The target is a DUF6894 domain-containing protein from Mesorhizobium.

Target sequence: MLRFHFDLAYGGDVYHDAMGTALPDVKKAKDRAFEIVSKLVEKKCQDIACTVRDANGKRLMQITVDGDQTQIGTLPNRAR

Starting nanobody, numbered sequentially along the chain: QVQLVESGGGVVQPGRSLRLSCAASGSTNNILIMGWYRQAPGKQRELVASIKVIGKKINYADSVKGRFTISRDNSKNTMYLQMNSLKPEDTAVYYCYALKYDTSDGDDDGEYDYWGQGTQVTVSS

A model of the two together, with the target as the first chain:
Amino acid sequence: MLRFHFDLAYGGDVYHDAMGTALPDVKKAKDRAFEIVSKLVEKKCQDIACTVRDANGKRLMQITVDGDQTQIGTLPNRAR
Amino acid sequence: QVQLVESGGGVVQPGRSLRLSCAASGSTNNILIMGWYRQAPGKQRELVASIKVIGKKINYADSVKGRFTISRDNSKNTMYLQMNSLKPEDTAVYYCYALKYDTSDGDDDGEYDYWGQGTQVTVSS
Repeated sequence: MLRFHFDLAYGGDVYHDAMGTALPDVKKAKDRAFEIVSKLVEKKCQDIACTVRDANGKRLMQITVDGDQTQIGTLPNRAR
Repeated sequence: QVQLVESGGGVVQPGRSLRLSCAASGSTNNILIMGWYRQAPGKQRELVASIKVIGKKINYADSVKGRFTISRDNSKNTMYLQMNSLKPEDTAVYYCYALKYDTSDGDDDGEYDYWGQGTQVTVSS
């Protein structure tokens, strides 16, 4: 089990995830970010961002939804 | 890792209706877009209708607007195409399509296209 943090922004507010969540691996953390974003869209939240961080604070993925546009960013170009 | 299976094609007279279904199975999480493409003999494959899964925005090709309706049953991972007022020019093989974001432990995440095998729709007198 590894610890991951899911920082959220929506509706002009920012929510820092200090406690985090224990998950088996990075893939599970990335999949959870999609689940979180999907739920926020279902609740009609606007200007959504979900950032996945590891225990060291390294950003692993960011999902943003602006209107009907979804963008997904991952590690920098030097990803292995 | 996503399997798409179409059904509902057939031979019908002009002016009649058909309903196509596409069942998605396997690793169906993180699908970004689902849609229908068609390919008539001697032509390039073209988009007919699509749904962005997040936000549920729908797009139609101009040639089918007002006649075709795409819908999705999220609880069953099934997509539908209701085709009304069929014309001979709608004759084609219809393909179910999905764009999925495949996640990984590493750095080989990406968007991948998945296609069904196609179902024939023939509109003739």

All structures and binding outcomes here are computed predictions, and none has been checked by experiment.

## Candidate 1

In the binder's CDR3 loop, Tyr101 rests against target Phe34, Met61 and Ile72, and the Gly106 backbone hydrogen-bonds to target Lys30. Can a variant with Tyr101 to Phe and Gly106 to Met out-bind the starting parent sequence?

Result: No, it is predicted to tie, so the parent stays. Phe101 keeps the same partners and adds target Thr74, while Met106 only grazes Lys30. The tyrosine hydroxyl seems dispensable, though a gain and a loss could be cancelling.

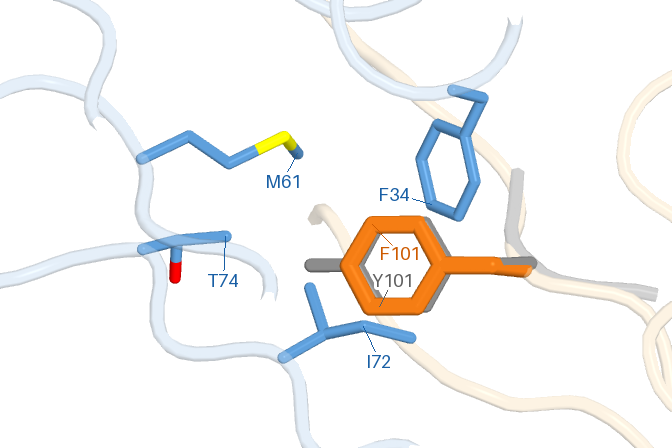
Tyr101 to Phe, with the old side chain gray, the new one orange, and target Phe34, Met61, Ile72 and Thr74 blue. Throughout, dashed lines are the polar contacts of just the one model drawn; the text goes by what most predictions agree on, which may be fewer bonds.

## Candidate 2

Binder Leu32, in CDR1, contacts target Ile72, and Asp107, in CDR3, lies against target Arg80. True or false: Leu32 to Tyr with Asp107 to Trp strengthens binding.

Result: False; predicted binding is far weaker, and no reliable bound arrangement emerges. Either aromatic ring may be too bulky for its site.

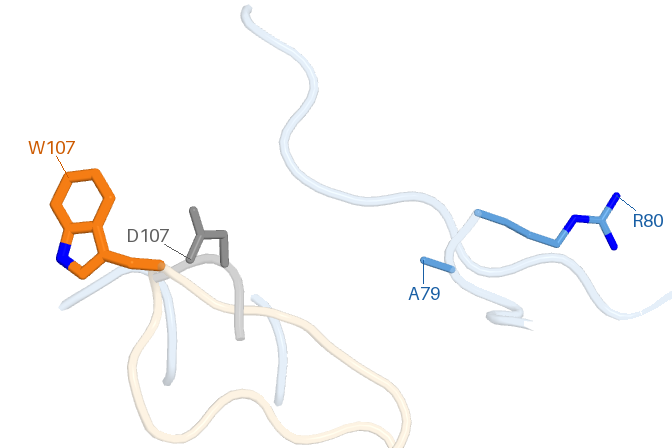
Asp107 to Trp, with target Ala79 and Arg80.

## Candidate 3

Binder Lys57, in CDR2, forms a salt bridge with target Asp68. Thr103, in CDR3, hydrogen-bonds to target Lys27 and Asp31 and leans on Lys30 and Asp31. What is the effect of Lys57 to Met with Thr103 to Asp?

Result: Strongly unfavourable: predicted binding suffers, and the binder cannot be placed with confidence. Methionine cannot form the salt bridge, and Asp103 would bring a negative charge beside target Asp31. Either could contribute.

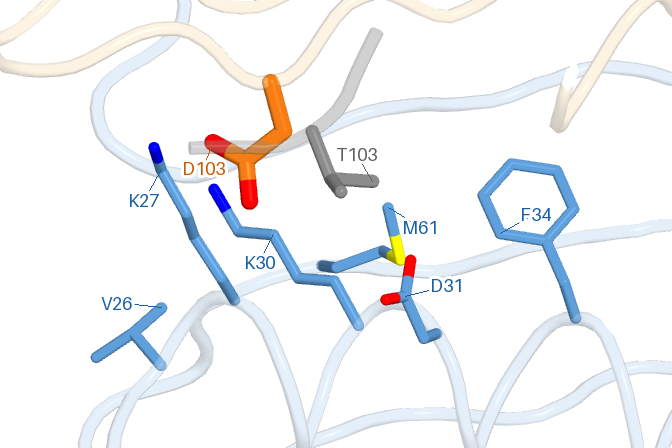
Thr103 to Asp, with target residues including Lys27, Lys30 and Asp31.

## Candidate 4

Binder Asn29, in CDR1, brushes target Asp31. Asp105, in CDR3, sits against target Asp25 despite their like charges and hydrogen-bonds to the backbone of target Val26 and Lys27. Could you say whether Asn29 to Ser with Asp105 to Tyr improves affinity?

Result: No, predicted affinity drops sharply, leaving no dependable model of the complex. The aspartate's bonds to the target backbone may be worth more than relief from charge repulsion.

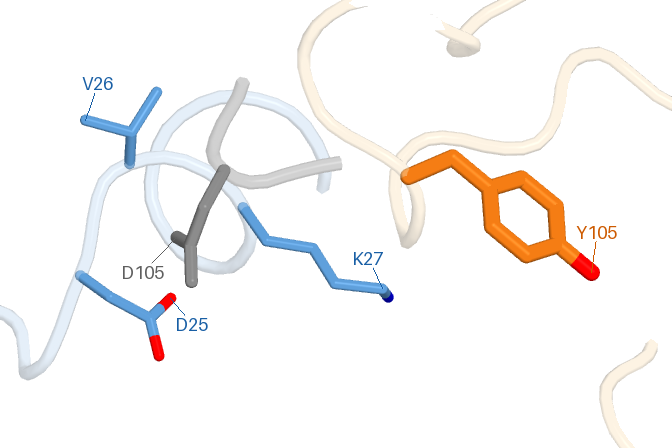
Asp105 to Tyr, laid onto the parent's pose, with target Asp25, Val26 and Lys27.

## Candidate 5

Binder Asp105 holds the target backbone at the start of a helix, and Asp107 meets target Arg80. Can a variant with Asp105 to Tyr and Asp107 to Gly out-bind the parent sequence?

Result: No, it falls far short in the prediction, and its position on the target is uncertain. Tyr105 is shared with the previous candidate, making it the likelier cause. Exposed backbone NH groups at a helix start generally suit a small carboxylate better than a ring.

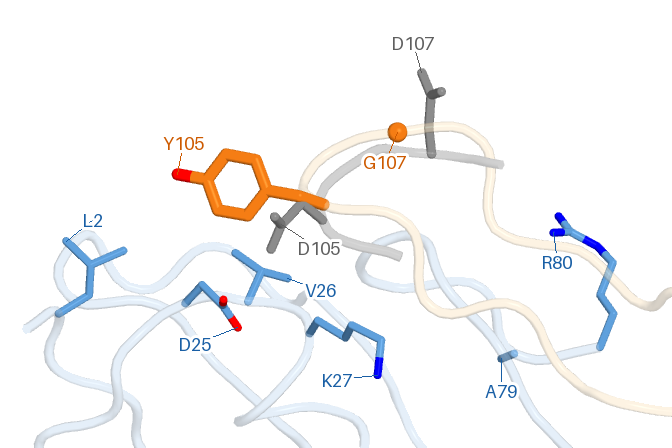
Asp105 to Tyr and Asp107 to Gly, with target residues including Asp25, Val26, Lys27 and Arg80.

## Candidate 6

Binder Thr103 bonds to target Lys27 and Asp31. Asp109, also in CDR3, makes a salt bridge with target Lys30 and touches Thr74. True or false: Thr103 to Arg with Asp109 to Arg strengthens binding.

Result: False; modelled binding is much weaker, with no trustworthy pose. Long, positive side chains probably fit poorly beside the target's lysines, and the charge reversal at 109 rules out the original salt bridge.

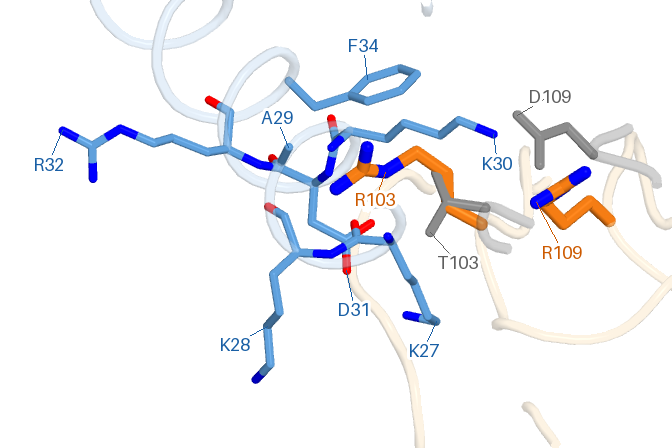
Thr103 to Arg and Asp109 to Arg, laid onto the parent's pose, with target residues including Lys27, Lys30 and Asp31.

## Candidate 7

Binder Ile31, in CDR1, has no lasting contact with the target, while Asp107 lies against target Arg80. How would you characterise the effect of Ile31 to Leu with Asp107 to Glu?

Result: Favourable: predicted binding improves, and both substitutions enter the parent sequence. Leu31 still makes no stable contact, and Glu107 only skims target Lys58. The contacts do not explain the gain, and neither substitution can be credited alone.

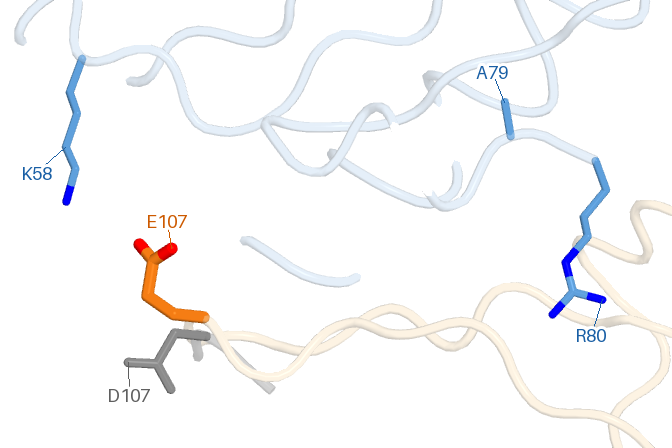
Asp107 to Glu, with target Lys58, Ala79 and Arg80.

## Candidate 8

Binder Asn29 lightly touches target Asp31, and Asp113, in CDR3, has no regular partner on the target. Would you expect Asn29 to Val with Asp113 to Leu to improve affinity?

Result: No, computed affinity drops. Val29 settles against target Asp31 and Glu35, while Leu113 remains unengaged. A nonpolar group may be a poor neighbour for these carboxylates, which favor water or polar partners, though Leu113 could also affect the loop.

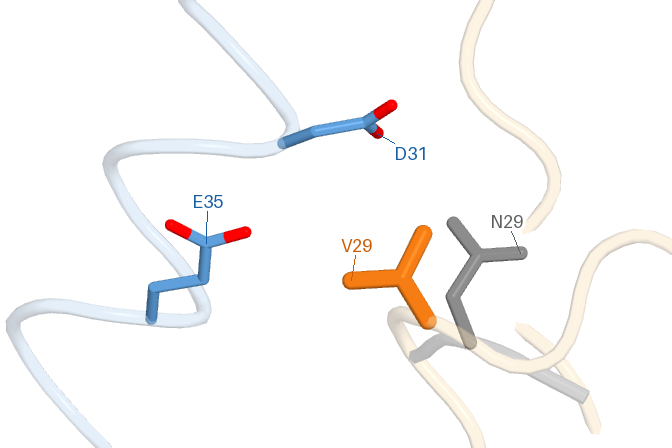
Asn29 to Val, with target Asp31 and Glu35.

## Candidate 9

Binder Gly55, in CDR2, makes only glancing contact with target Val41. Can the Gly55 to Thr variant out-bind the parent sequence?

Result: Yes, it is predicted to, and Thr55 joins the parent sequence. It fits against target Asp68, while binder Lys57 loses its salt bridge to that residue. Threonine may add useful surface or stiffen the loop, apparently enough to outweigh the lost ion pair.

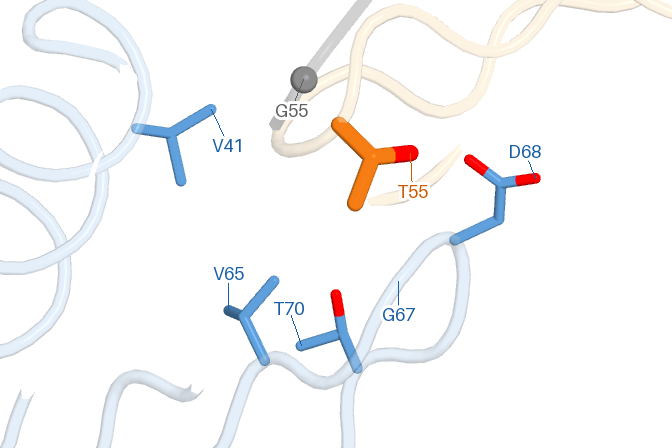
Gly55 to Thr, with target Val41, Val65, Gly67, Asp68 and Thr70.

## Candidate 10

Binder Gly106 and Asp109 both hold target Lys30, through a backbone hydrogen bond and a salt bridge respectively. True or false: Gly106 to Thr with Asp109 to Gly strengthens binding.

Result: False; binding is predicted to be far weaker. Neither new residue keeps hold of the target. Binder Thr103 gains contact with target Phe34 but loses its bond to Lys27. Binder Ser104 loses its bond to Lys30, and Asp105 no longer rests on target Asp25. The grip on Lys30 probably positions this whole stretch of CDR3.

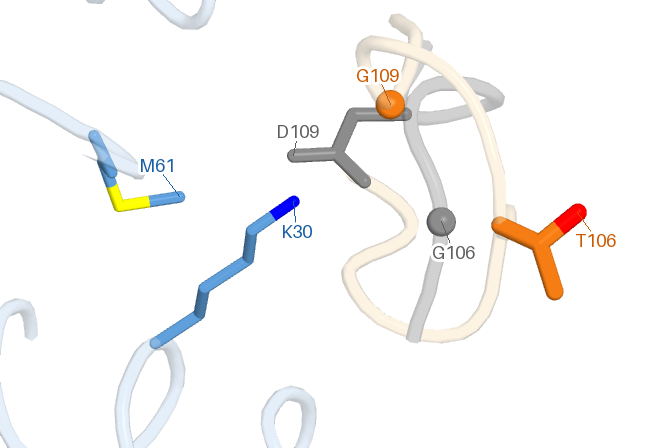
Gly106 to Thr and Asp109 to Gly, with target Lys30 and Met61.

## Candidate 11

In the parent sequence, Asp105 still lies beside target Asp25 and bonds to the backbone of Val26 and Lys27. What effect does Asp105 to Trp have on binding?

Result: Strongly unfavourable: modelled binding suffers. Trp105 finds no stable contact. Hydrogen bonds from binder Thr103 to target Lys27, and from binder Ser104 and Gly106 to target Lys30, disappear, although binder Asn29 gains one to target Asp31. This lone substitution suggests that Asp105 anchors its neighbours in the loop.

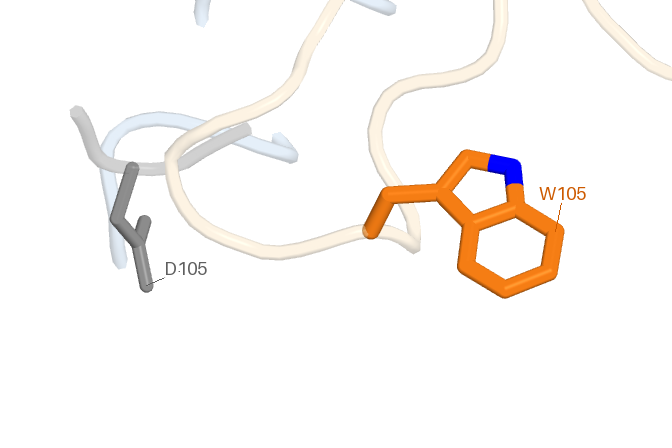
Asp105 to Trp, with the old binder laid onto the new pose and no target residue near enough to draw.

## Candidate 12

The backbone of binder Ser104 bonds to target Lys30, while Glu111, further along CDR3, has no persistent target contact. Can you tell whether Ser104 to Thr with Glu111 to Pro improves affinity?

Result: Predicted affinity drops. Thr104 keeps the backbone bond, but the binder shifts, losing Ile54's contact with target Phe34 and Thr103's bond to target Lys27. A branched threonine or a rigid proline could each reshape the loop.

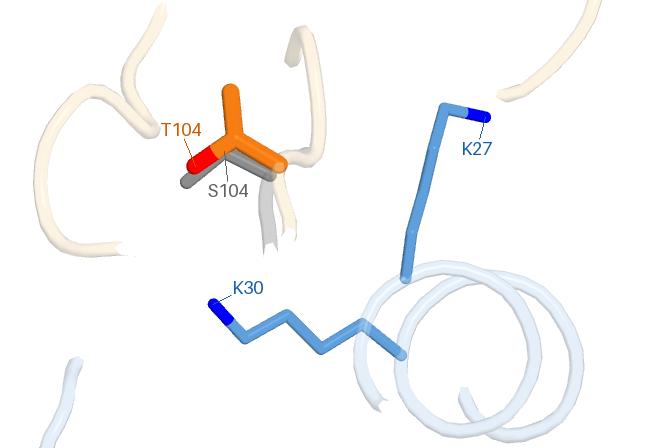
Ser104 to Thr, with target Lys27 and Lys30.

## Candidate 13

Binder Tyr101 covers target Phe34, Met61 and Ile72, and Asp105 bonds to the target backbone. Can a variant with Tyr101 to Asn and Asp105 to Asn out-bind the parent sequence?

Result: No, it is computed to fall far short, and no convincing complex forms. Small, polar Asn101 probably covers the hydrophobic patch poorly, while Asn105 lacks the charge that suits a helix start. Their effects cannot be separated here.

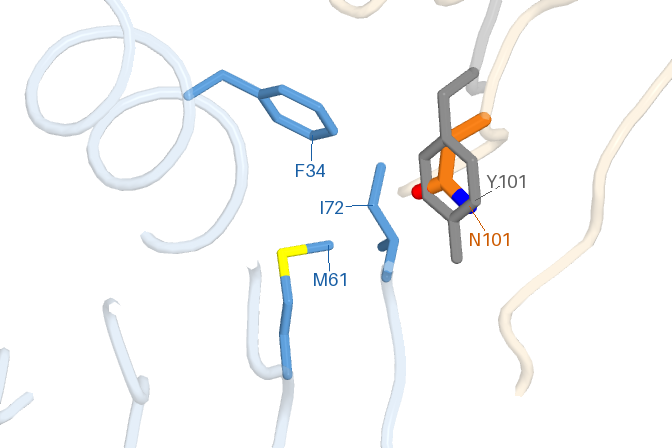
Tyr101 to Asn, with target Phe34, Met61 and Ile72.

## Candidate 14

Binder Leu99 and Asp102 sit in CDR3, and neither touches the target consistently. True or false: Leu99 to Lys with Asp102 to Glu strengthens binding.

Result: True, predicted binding improves, and both substitutions pass into the parent sequence. Neither new residue has a steady partner on the target, so contacts offer no explanation. An indirect effect on loop shape is possible.

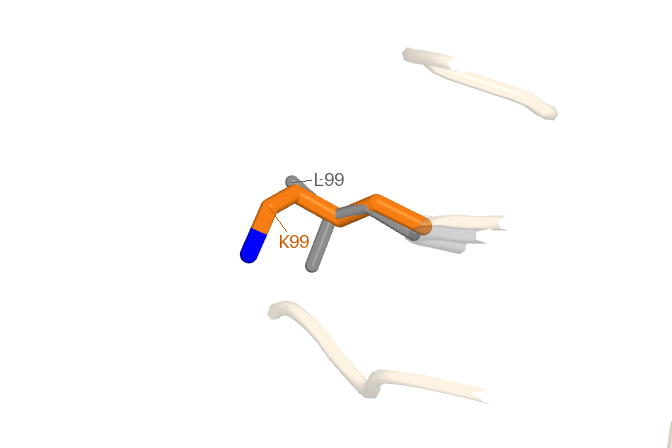
Leu99 to Lys, with no target residue close enough to show.

## Candidate 15

Binder Thr103 bonds to target Lys27 and Asp31 and leans on Lys30, while Glu107 now just reaches target Pro76 and Asn77. How does Thr103 to Asn with Glu107 to Phe affect binding?

Result: Unfavourably: predicted binding weakens. Asn103 keeps the Lys30 contact and the Asp31 bond but not the bond to Lys27. Phe107 rests on Pro76, and binder Gly106 loses its bond to Lys30. The added packing may be too little to repay the lost hydrogen bonds.

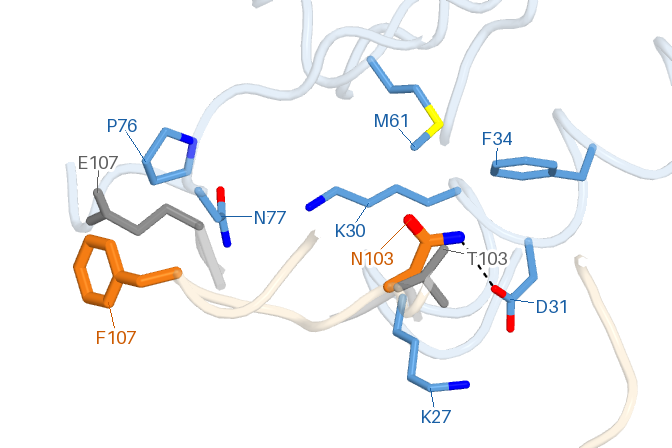
Thr103 to Asn and Glu107 to Phe, with target residues including Lys27, Lys30, Asp31 and Pro76.

## Candidate 16

Binder Thr103 links target Lys27 and Asp31 through hydrogen bonds. Could you say whether Thr103 to Ser improves affinity?

Result: No, modelled affinity drops. Ser103 still touches target Lys30 and bonds to Asp31, but the Lys27 bond is gone. Serine retains the hydroxyl, so threonine's methyl group probably helps to hold it in position.

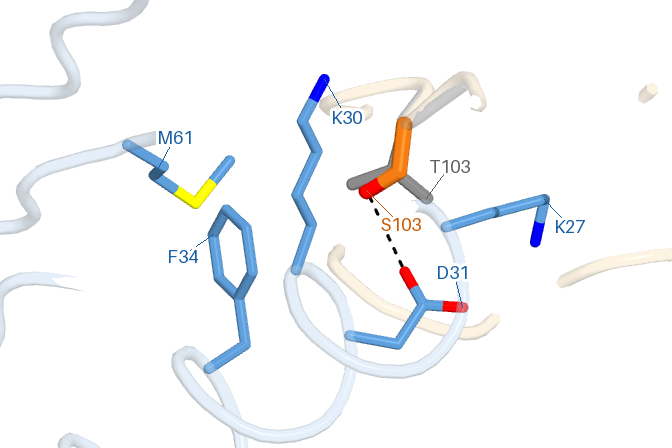
Thr103 to Ser, with target Lys27, Lys30, Asp31, Phe34 and Met61.

## Candidate 17

Binder Tyr101 lies on target Phe34, Met61 and Ile72, while Asp109 pairs with target Lys30 and touches Thr74. Can a variant with Tyr101 to Lys and Asp109 to Thr out-bind the parent sequence?

Result: No, predicted binding falls far short, and the binder's placement is unresolved. Putting a charge on the hydrophobic patch and removing the salt bridge are both plausible causes.

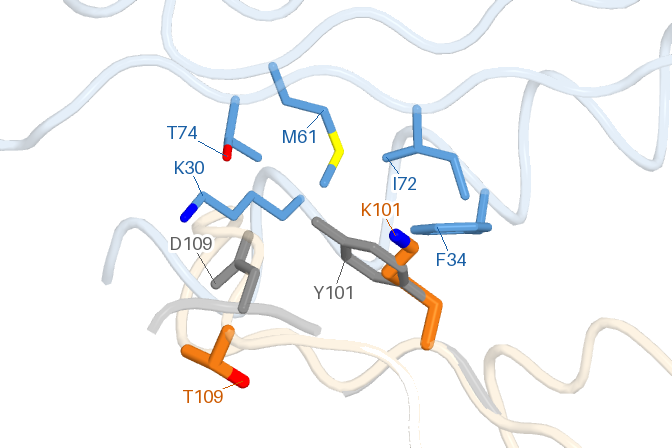
Tyr101 to Lys and Asp109 to Thr, laid onto the parent's pose, with target Lys30, Phe34, Met61, Ile72 and Thr74.

## The design and its lessons

The best design is candidate 14, which carries Ile31 to Leu, Gly55 to Thr, Leu99 to Lys, Asp102 to Glu and Asp107 to Glu. It is predicted to bind far better than the start, with a confidently modelled interface.

Final sequence: QVQLVESGGGVVQPGRSLRLSCAASGSTNNLLIMGWYRQAPGKQRELVASIKVITKKINYADSVKGRFTISRDNSKNTMYLQMNSLKPEDTAVYYCYAKKYETSDGEDDGEYDYWGQGTQVTVSS

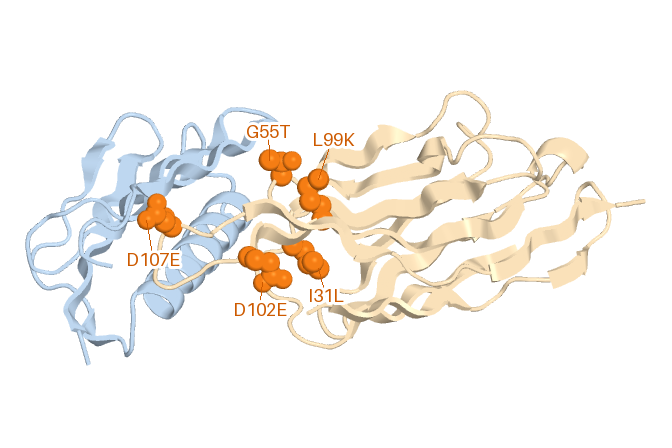
The whole final complex, with the target pale blue, the binder pale orange and side chains that differ from the start as orange spheres.

The predictions favor a binder whose CDR3 grips the target helix with short, polar side chains: threonine at 103 for target Lys27 and Asp31, aspartate at 105 for the backbone of Val26 and Lys27, and aspartate at 109 for Lys30. The backbones of binder Ser104 and Gly106 also hold Lys30. An aromatic ring at 101, tyrosine or apparently phenylalanine, suits target Phe34, Met61 and Ile72. The evidence for 101 and 109 comes only from paired substitutions.

In CDR2, threonine at 55 is favored over glycine and joins Lys57 against target Asp68, with no need for the salt bridge. Binder Asn30 bonds to target Asp31, Asn30 and Ile54 contact target Phe34, and Leu32 meets target Ile72, though none of these is tested alone.

The predictions argue against bulk at 105, positive charge facing the target's lysines, small polar or charged residues at 101, and even the conservative serine at 103. The modelled gains come from the edge of the interface and from loop positions without steady target contact, with the central contacts left intact.